Designing a minibinder against a Paenibacillus minor capsid protein

The starting design is a 94-residue minibinder that lays two helices against its target, a minor capsid protein from Paenibacillus. All structures and binding effects described here come from computation rather than measurement.

Target sequence: NGGGRIMALFMMAELTALLRTLVPGIEIVGNDFAAKNPDDCAYARINGGPPPKEWSSVSYPSIQIVVRAKKASDAEAKANAFFTTLHNKREFAVGTTRVIRSEAEQSAPFYLGVDENSRTMYSVNFTFTAV

Starting design: HEEEEEEKKEEAKEFYEYMLKKFKAVMENLVEKLKKADPDSPEAKYIKHDLENLYSEAKSFYDFMKEIAKEEGLEDLLDFEEFEEILEELKENQ

Computed backbone of the complex, before any changes:
């Protein structure tokens, strides 16, 4: 529950297209990993709820990026790449949506542990101010 | 008041039309990229994944707006038929 937050103004495909440009060299998909994805992969999620009765032009979507890799150092390196690229990034577009500012929700990527196939995972989270 | 209600309805219509155009543009870009990609490539799998997510997003938005339209009396203002065409095309490209 976002407490006055409205539906994100950009779609997952618009976000993943931007992320692929900003952090090349890893497959980036929307919402979750699938069996067909390679070991080294990242997913993005857009967290937000629909507005109940308001049509606002400004939104604050929360973006989660989870990086997975076979080597822990690769997972950490890519998570840091997302962090350094997006933290305090200003005045960019996600598709046709203008993002005034992206702010990381933490000081560094969060280590999430390993999955059942021993692939290391890190999470980085951002709040975008989108118009 | 009547002016406030009409302004809210116009805002809802503008938002809906904006989102409809955005869904359509994103879909058309993905479909065009898929046609150009090697069908067996990682790029093609990637684009198909994006189309699956776009369909899910579009369906959720459509269902949400259909419900709002009933609740707020917007059924005659919003062109759901055009959006249904987007949903059908997304289904065909999965």

At one end of the interface, binder residues E11, A12 and F15 on helix 1 join F64, M65 and I68 on helix 2 around the target's loop residue W55. In the middle, binder K22, F23, V26, L54 and E57 surround another loop residue, target M11. The far end is more polar, with binder Y46 and D50 engaging target R20, and binder H49 and N53 lying along the target strand that carries V29 and G30.

Each candidate is made from, and compared with, the parent sequence, meaning the best design so far. Swaps always refer to the binder.

Candidate 1. Q: Evaluate L54N with M65F: better binder, worse binder, or equivalent? A: A far worse binder, by prediction. In the parent sequence, these helix 2 residues rest against target M11 and W55, respectively. Asparagine brings a polar amide to a greasy contact, and phenylalanine replaces a flexible chain with a rigid ring. The candidate cannot be placed reliably on the target, so neither swap can be singled out.

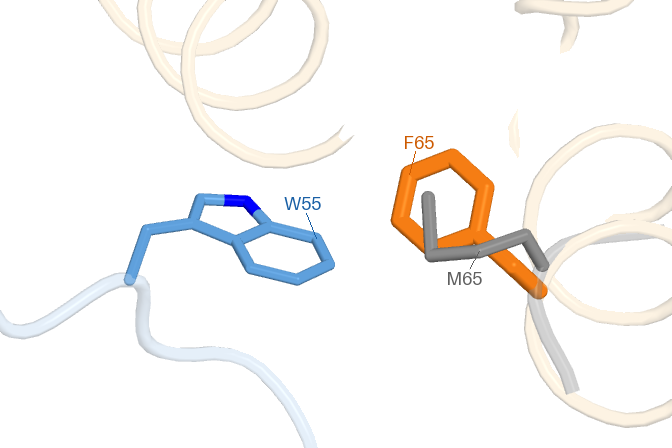
M65F beside target W55, overlaid on the parent's pose, with the old side chain gray, the new one orange and the target blue. Here and below, any dashes link polar atoms that lie close in one sampled model; a bond that most other predictions lack is treated as absent in the text.

Candidate 2. Q: Is binding lost with K8E, H49N and F64K? A: Yes, predicted binding declines. Binder F64 lies against target P50 and W55, whereas K64 finds no lasting partner, which plausibly explains the drop. Binder N49 trades contact with target V29 for a hydrogen bond to the G30 backbone, while binder N53 loses its own bond there. Binder position 8 gives up a faint touch on target W55, and binder K22 gains a bond to the target's L9 backbone.

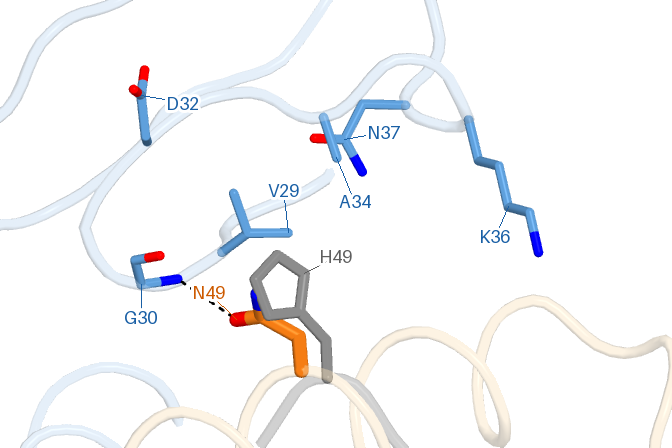
H49N near target V29, G30 and N37.

Candidate 3. Q: Is it true that Y18K, F23H, K45R and H49E would leave binding unaffected? A: No, binding is predicted to rise. On helix 2, binder K45 only grazes target K36, but R45 rests against it and forms a salt bridge with target E27. Binder E49 leaves target V29 and hydrogen-bonds to N37, although it sits near the like charge of E27. Binder H23 keeps the contact with target M11, K18 has no stable contact, and N53 lets go of target G30. The salt bridge may outweigh these costs. All four swaps carry forward.

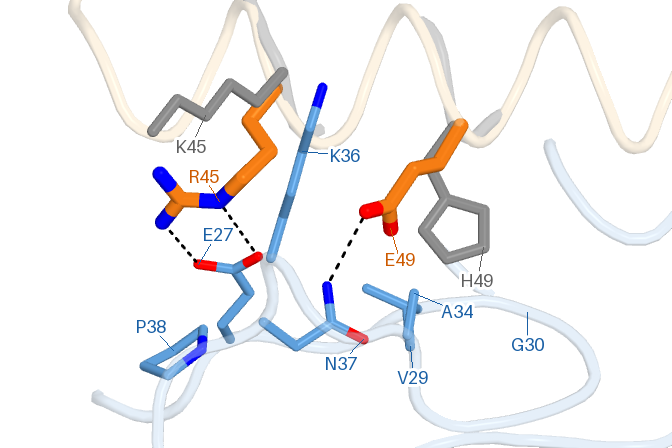
H49E and K45R with target E27, V29, K36 and N37.

Candidate 4. Q: Is the H23M, R45Y, E57F variant a gain, a loss, or neutral for binding? A: A large predicted loss. Tyrosine cannot reproduce binder R45's salt bridge to target E27, and phenylalanine cannot make binder E57's hydrogen bond to the target's M12 backbone. H23M also alters a neighbor of target M11. No dependable complex emerges, perhaps because polar anchors disappear from separate parts of the interface.

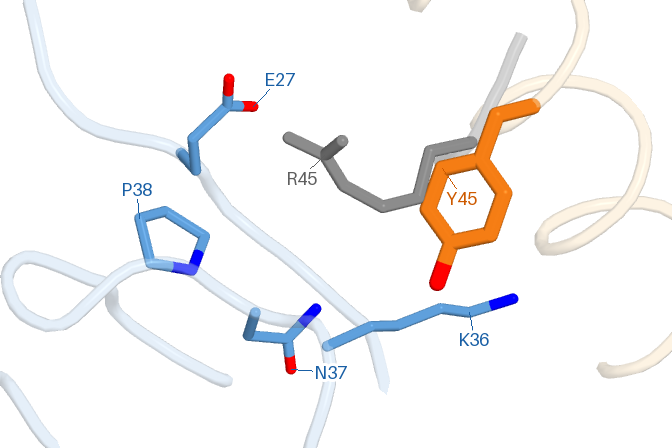
R45Y near target E27, K36, N37 and P38.

Candidate 5. Q: I'm curious: do K22M, R45A and E67L leave the target bound more firmly than the parent sequence does? A: No, much less firmly in the prediction. Binder K22 touches target M11, pairs with E14 and hydrogen-bonds to T96 and T97. Methionine resembles lysine's greasy stem but lacks its charged tip, and R45A removes the bridge to target E27. These are likelier causes than E67L, at a position with no lasting target contact, though the new binding geometry is uncertain.

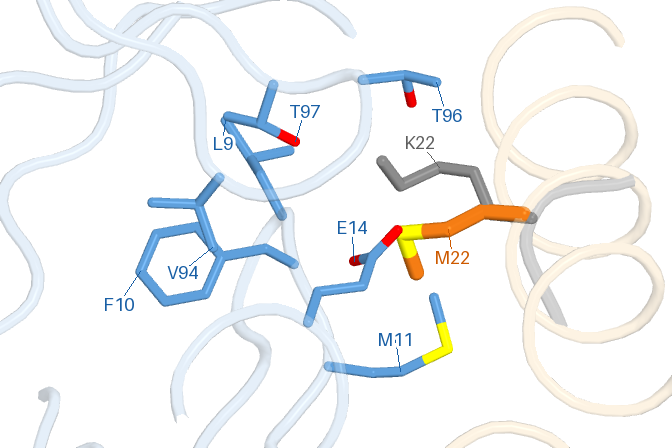
K22M overlaid on the parent's pose, near target M11, E14, T96 and T97.

Candidate 6. Q: Relative to the parent sequence, would K8E and P42L be expected to raise or lower binding? A: Raise it, most likely. Early in helix 2, binder P42 hardly reaches target E27, while the longer leucine settles against it. Nearby, binder Y46 gains a hydrogen bond to the target's I28 backbone, although binder K22 loses its salt bridge to target E14. Binder position 8 only brushes target W55 before and after, so the contacts point toward L42 without isolating it. Both swaps are kept.

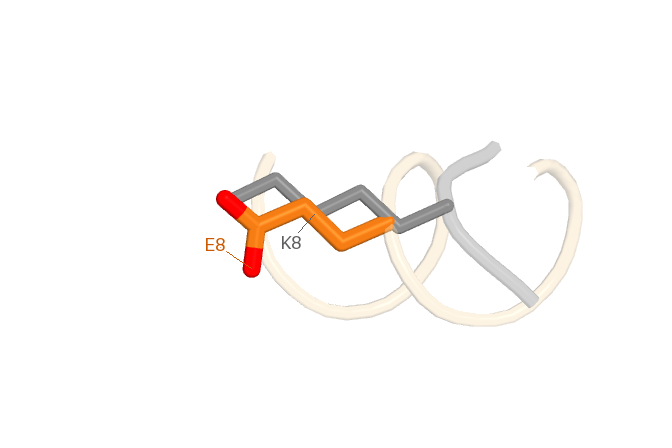
K8E, with no target residue close enough to be drawn.

Candidate 7. Q: Evaluate E11F, F15I, L30A and R45P: better binder, worse binder, or equivalent? A: A much worse binder, as modelled. Binder E11 and F15 both lean on target W55, with F15 also reaching target M7, while binder L30 skims target A13. Isoleucine lacks F15's broad aromatic face. Proline removes the bridge to target E27 and may distort helix 2. Any of this could explain why no convincing bound arrangement appears.

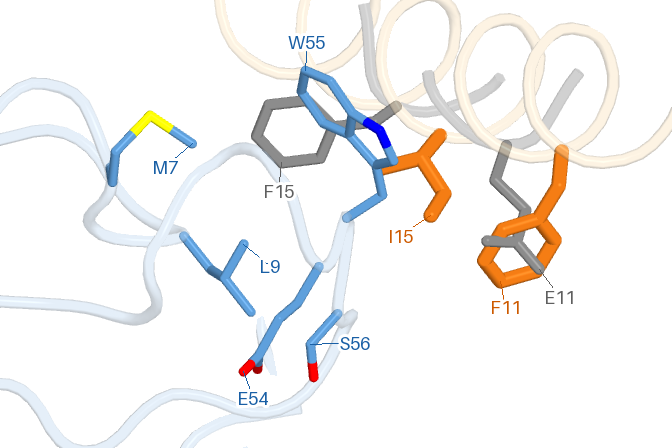
F15I and E11F overlaid on the parent's pose, near target M7, L9 and W55.

Candidate 8. Q: Is binding lost with A12V, L42S, Y46M and N53K? A: Yes, computed binding falls sharply. Binder L42 and Y46 cover target E27, and the tyrosine also meets target R20 and bonds to the I28 backbone. Serine is much shorter than leucine, and methionine has neither ring nor hydroxyl. N53K replaces the amide bonded to target N31, while A12V adds bulk beside target W55. The candidate's placement is unresolved, but damage along the target strand is a reasonable guess.

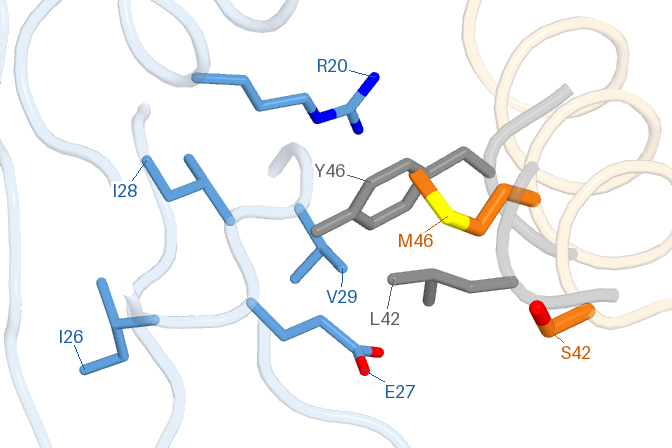
Y46M and L42S overlaid on the parent's pose, near target R20, E27 and I28.

Candidate 9. Q: Is it true that Y16F, I47A, E49N and L54N would leave binding unaffected? A: Yes, predicted binding is essentially unaffected. Binder N49 gives up the bond to target N37, but removes a negative charge near target E27, touches V29 and bonds to the G30 backbone. Binder K22 regains target E14, and binder D50 bonds to target T16. Against this, binder N54 scarcely reaches target M11, so gains and losses may cancel. Binder positions 16 and 47 stay off the interface. L54N is tolerated in this company, casting some suspicion on M65F in candidate 1. The parent sequence stands.

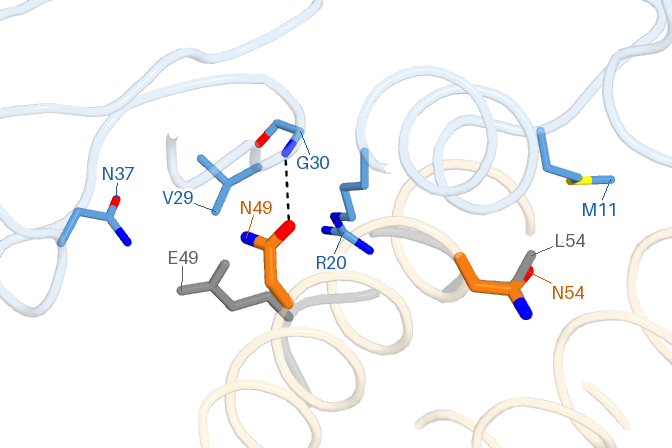
E49N and L54N with target M11, V29, G30 and N37.

Candidate 10. Q: How would you label E11V, F15K, E57K and S60P for binding: gain, loss, or neutral? A: A heavy loss, by computation. F15K puts a charge where a ring meets target M7 and W55, and E11V changes another W55 contact. E57K swaps a hydrogen-bond acceptor for a donor at the target's M12 backbone. S60P introduces a helix breaker near target I6. With so many possible causes and no trustworthy complex, the blame cannot be divided.

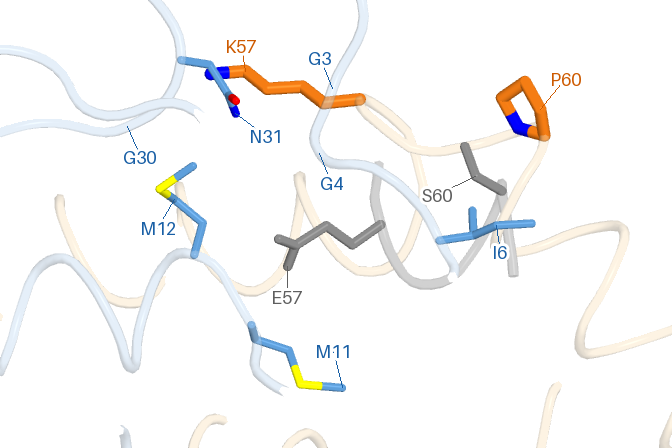
E57K and S60P overlaid on the parent's pose, near target I6, M11 and M12.

Candidate 11. Q: I would appreciate your insight: do E8M, E11I, A12I and D50V hold the target more firmly than the parent sequence does? A: No, the predicted hold is far weaker. The helix 1 swaps all place larger hydrophobic surfaces near target W55. On helix 2, binder D50 touches target A13 and forms a salt bridge with R20, which valine cannot do. Losing that charge pair may matter, although the candidate has no settled position in which to check.

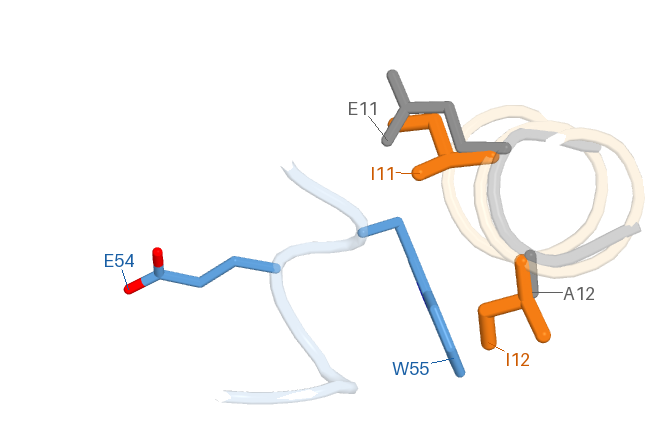
E11I and A12I overlaid on the parent's pose, near target E54 and W55.

Candidate 12. Q: Relative to the parent sequence, would E11K, I47A and E49N be expected to raise or lower binding? A: Most likely raise it. Binder N49 again exchanges its bond to target N37, and the like charge near E27, for contact with V29 and a bond to the G30 backbone. Binder D50 adds a bond to target T16. Binder K11 lies against target W55 as the glutamate does, and binder A47 stays clear of the target. The advantage over candidate 9 could come from retaining binder L54 or adding K11, among other differences. All three swaps carry forward.

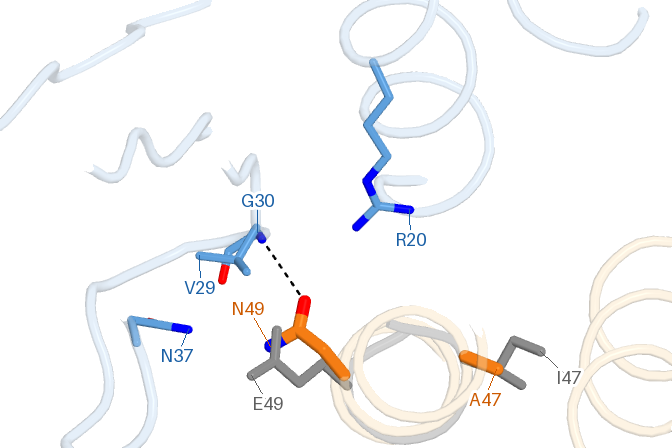
E49N and I47A with target R20, V29, G30 and N37.

Candidate 13. Q: Evaluate E8L, L30R, L42I and D50E: better binder, worse binder, or equivalent? A: A far worse binder is predicted. Binder L30 and D50 both sit against target A13, so a bulky arginine and a longer acid may crowd that helix. Glutamate keeps D50's charge but may miss its geometry with target T16 and R20. L42I reshapes the contact with target E27, and E8L is peripheral. No reliable fit is available to test these ideas.

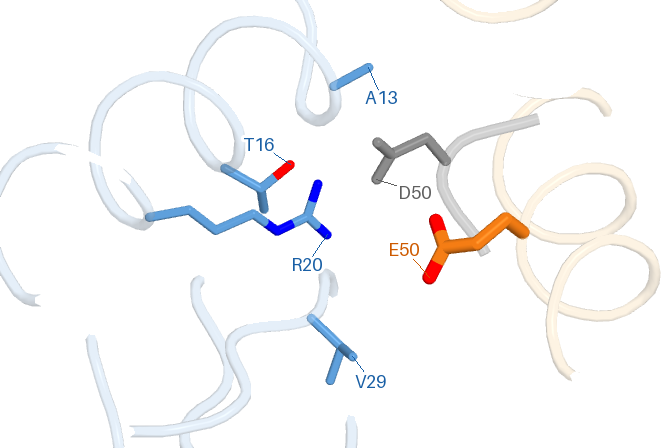
D50E overlaid on the parent's pose, near target A13, T16 and R20.

Candidate 14. Q: Is binding lost with E8D, L30F and L54K? A: Yes, modelled binding declines steeply. L54K brings a charge against hydrophobic target M11, and L30F puts a large ring where leucine meets target A13. Either seems likelier to unseat the binder than shortening its E8, which only grazes target E54 and W55. The new contacts cannot be assigned with confidence.

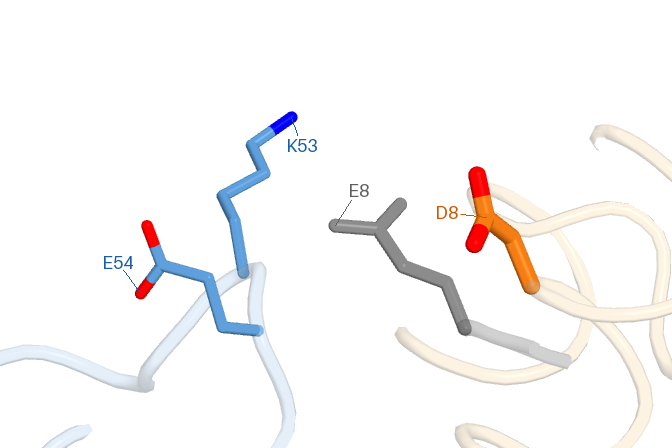
E8D overlaid on the parent's pose, near target K53 and E54.

Candidate 15. Q: Is it true that K18E, K22M and Y46R would leave binding unaffected? A: No, binding is expected to drop a long way. K22M again removes the amine that bonds to target T96 and T97. Y46R replaces the ring spanning target R20 and E27 with a positive group that R20 may repel. Binder K18 has only a glancing contact with target V131 to lose. Both K22M candidates lack a clear binding mode, but each carries other suspects.

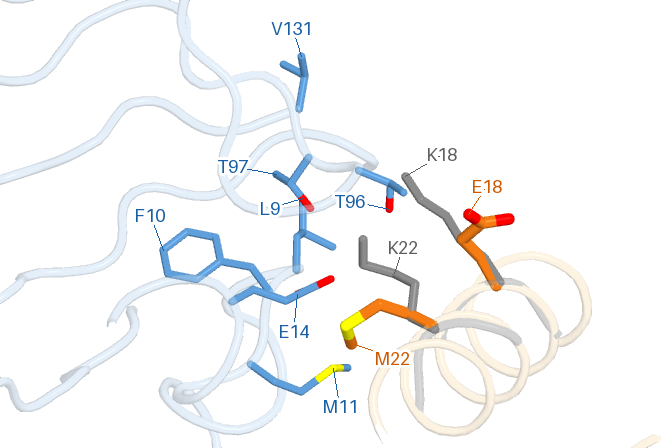
K22M and K18E overlaid on the parent's pose, near target M11, T96, T97 and V131.

Candidate 16. Q: Which label fits the binding of A12I with E72Q: gain, loss, or neutral? A: Neutral, as predicted. Binder I12 touches target W55 just as alanine does, and binder F64 picks up contact with that ring too, without evident benefit. Binder position 72 remains away from the target. There appears to be room for isoleucine, suggesting that A12I alone does not account for candidate 11. Neither swap is kept.

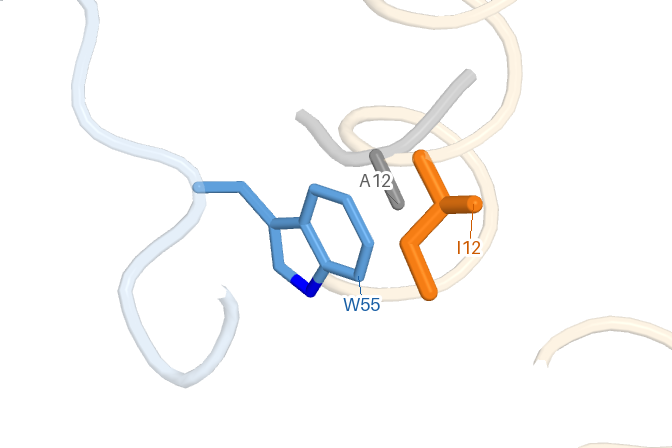
A12I beside target W55.

Candidate 17. Q: I'm curious: is the target bound more firmly with A12L, H23G, L42D and E57N? A: No, far less firmly, according to the prediction. Glycine removes a side chain from target M11 and may loosen helix 1. L42D places an acid beside acidic target E27. Asparagine may be too short to keep binder E57's bond to the target's M12 backbone, and A12L enlarges a contact with target W55. These remain inferences, since the candidate finds no definite seat.

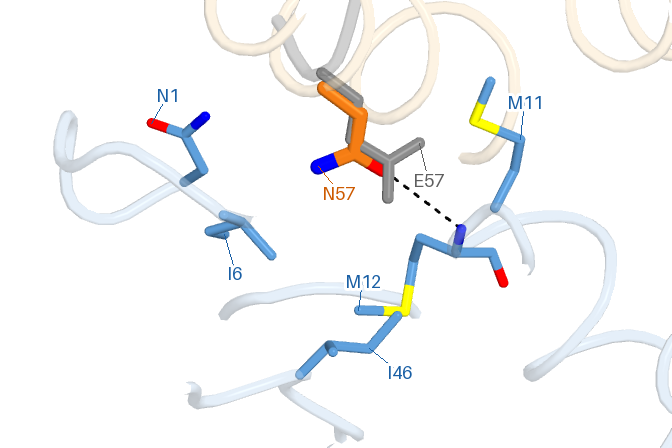
E57N near target I6, M11 and M12.

Candidate 18. Q: Compared with the parent sequence, should A12L, R45F, N49R and E57A raise or lower binding? A: Lower it, and the predicted fall is large. The helix 2 swaps remove the salt bridge to target E27 and replace the side chains bonded to the target backbone at G30 and M12. A12L again adds bulk by target W55. The bound arrangement is uncertain, plausibly because so much polar anchoring goes at once.

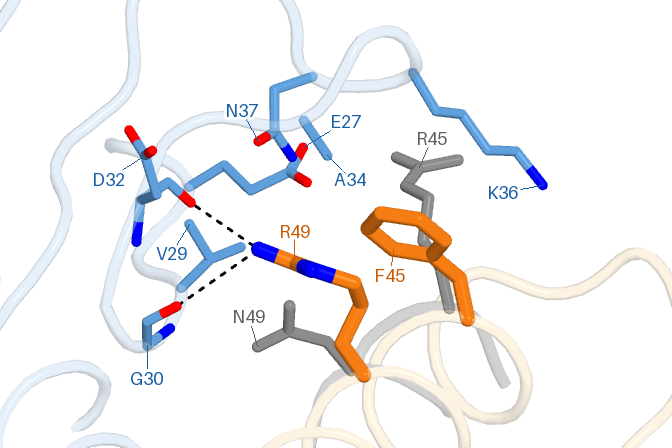
N49R and R45F near target E27, V29, G30 and K36.

The best design overall is candidate 12, predicted to bind far better than the start, with a confidently modelled interface. Relative to the starting design, it carries K8E, E11K, Y18K, F23H, P42L, K45R, I47A and H49N.

Final design: HEEEEEEEKEKAKEFYEKMLKKHKAVMENLVEKLKKADPDSLEARYAKNDLENLYSEAKSFYDFMKEIAKEEGLEDLLDFEEFEEILEELKENQ

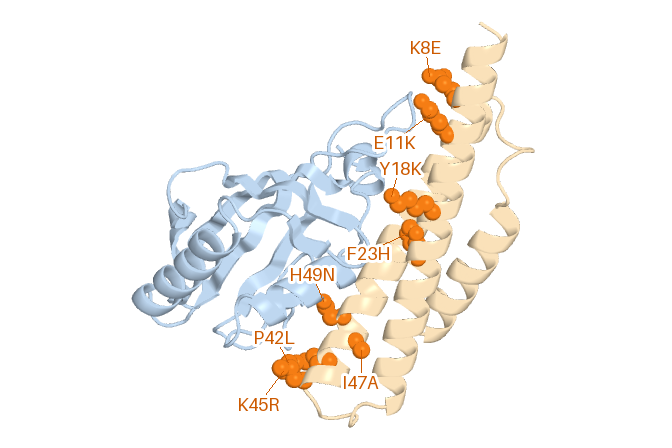
The final complex, with the target pale blue, the binder pale orange and side chains that differ from the start as orange spheres.

What does this target want from a binder? Every candidate combines swaps, so preferences at single positions are inferred. Around target W55 and the nearby I6 and M7, the predictions favor a hydrophobic cradle of binder F15, F61, F64, M65 and I68. At its rim, binder position 11 accepts glutamate or lysine, and position 12 accepts alanine or isoleucine.

Around target M11, they favor side chains that combine packing with hydrogen bonding: binder K22 reaching target T96 and T97, and binder E57 reaching the target's M12 backbone. Binder H23 and L54 complete this patch, with L30 against target A13. Asparagine at binder position 54 makes less contact, though one combination tolerates it.

At the polar end, they favor binder L42, R45 and Y46 around target E27, neutral amides at binder positions 49 and 53 for target G30 and N31, and the short acid D50 for target T16 and R20.

The predictions argue against putting charges at binder positions 15, 54 and 64, bulkier residues at 30, acids next to target E27, or prolines within helix 2. Every candidate that replaces binder K22, R45, Y46, D50 or E57 is predicted to bind far worse, so these polar anchors are the first to preserve.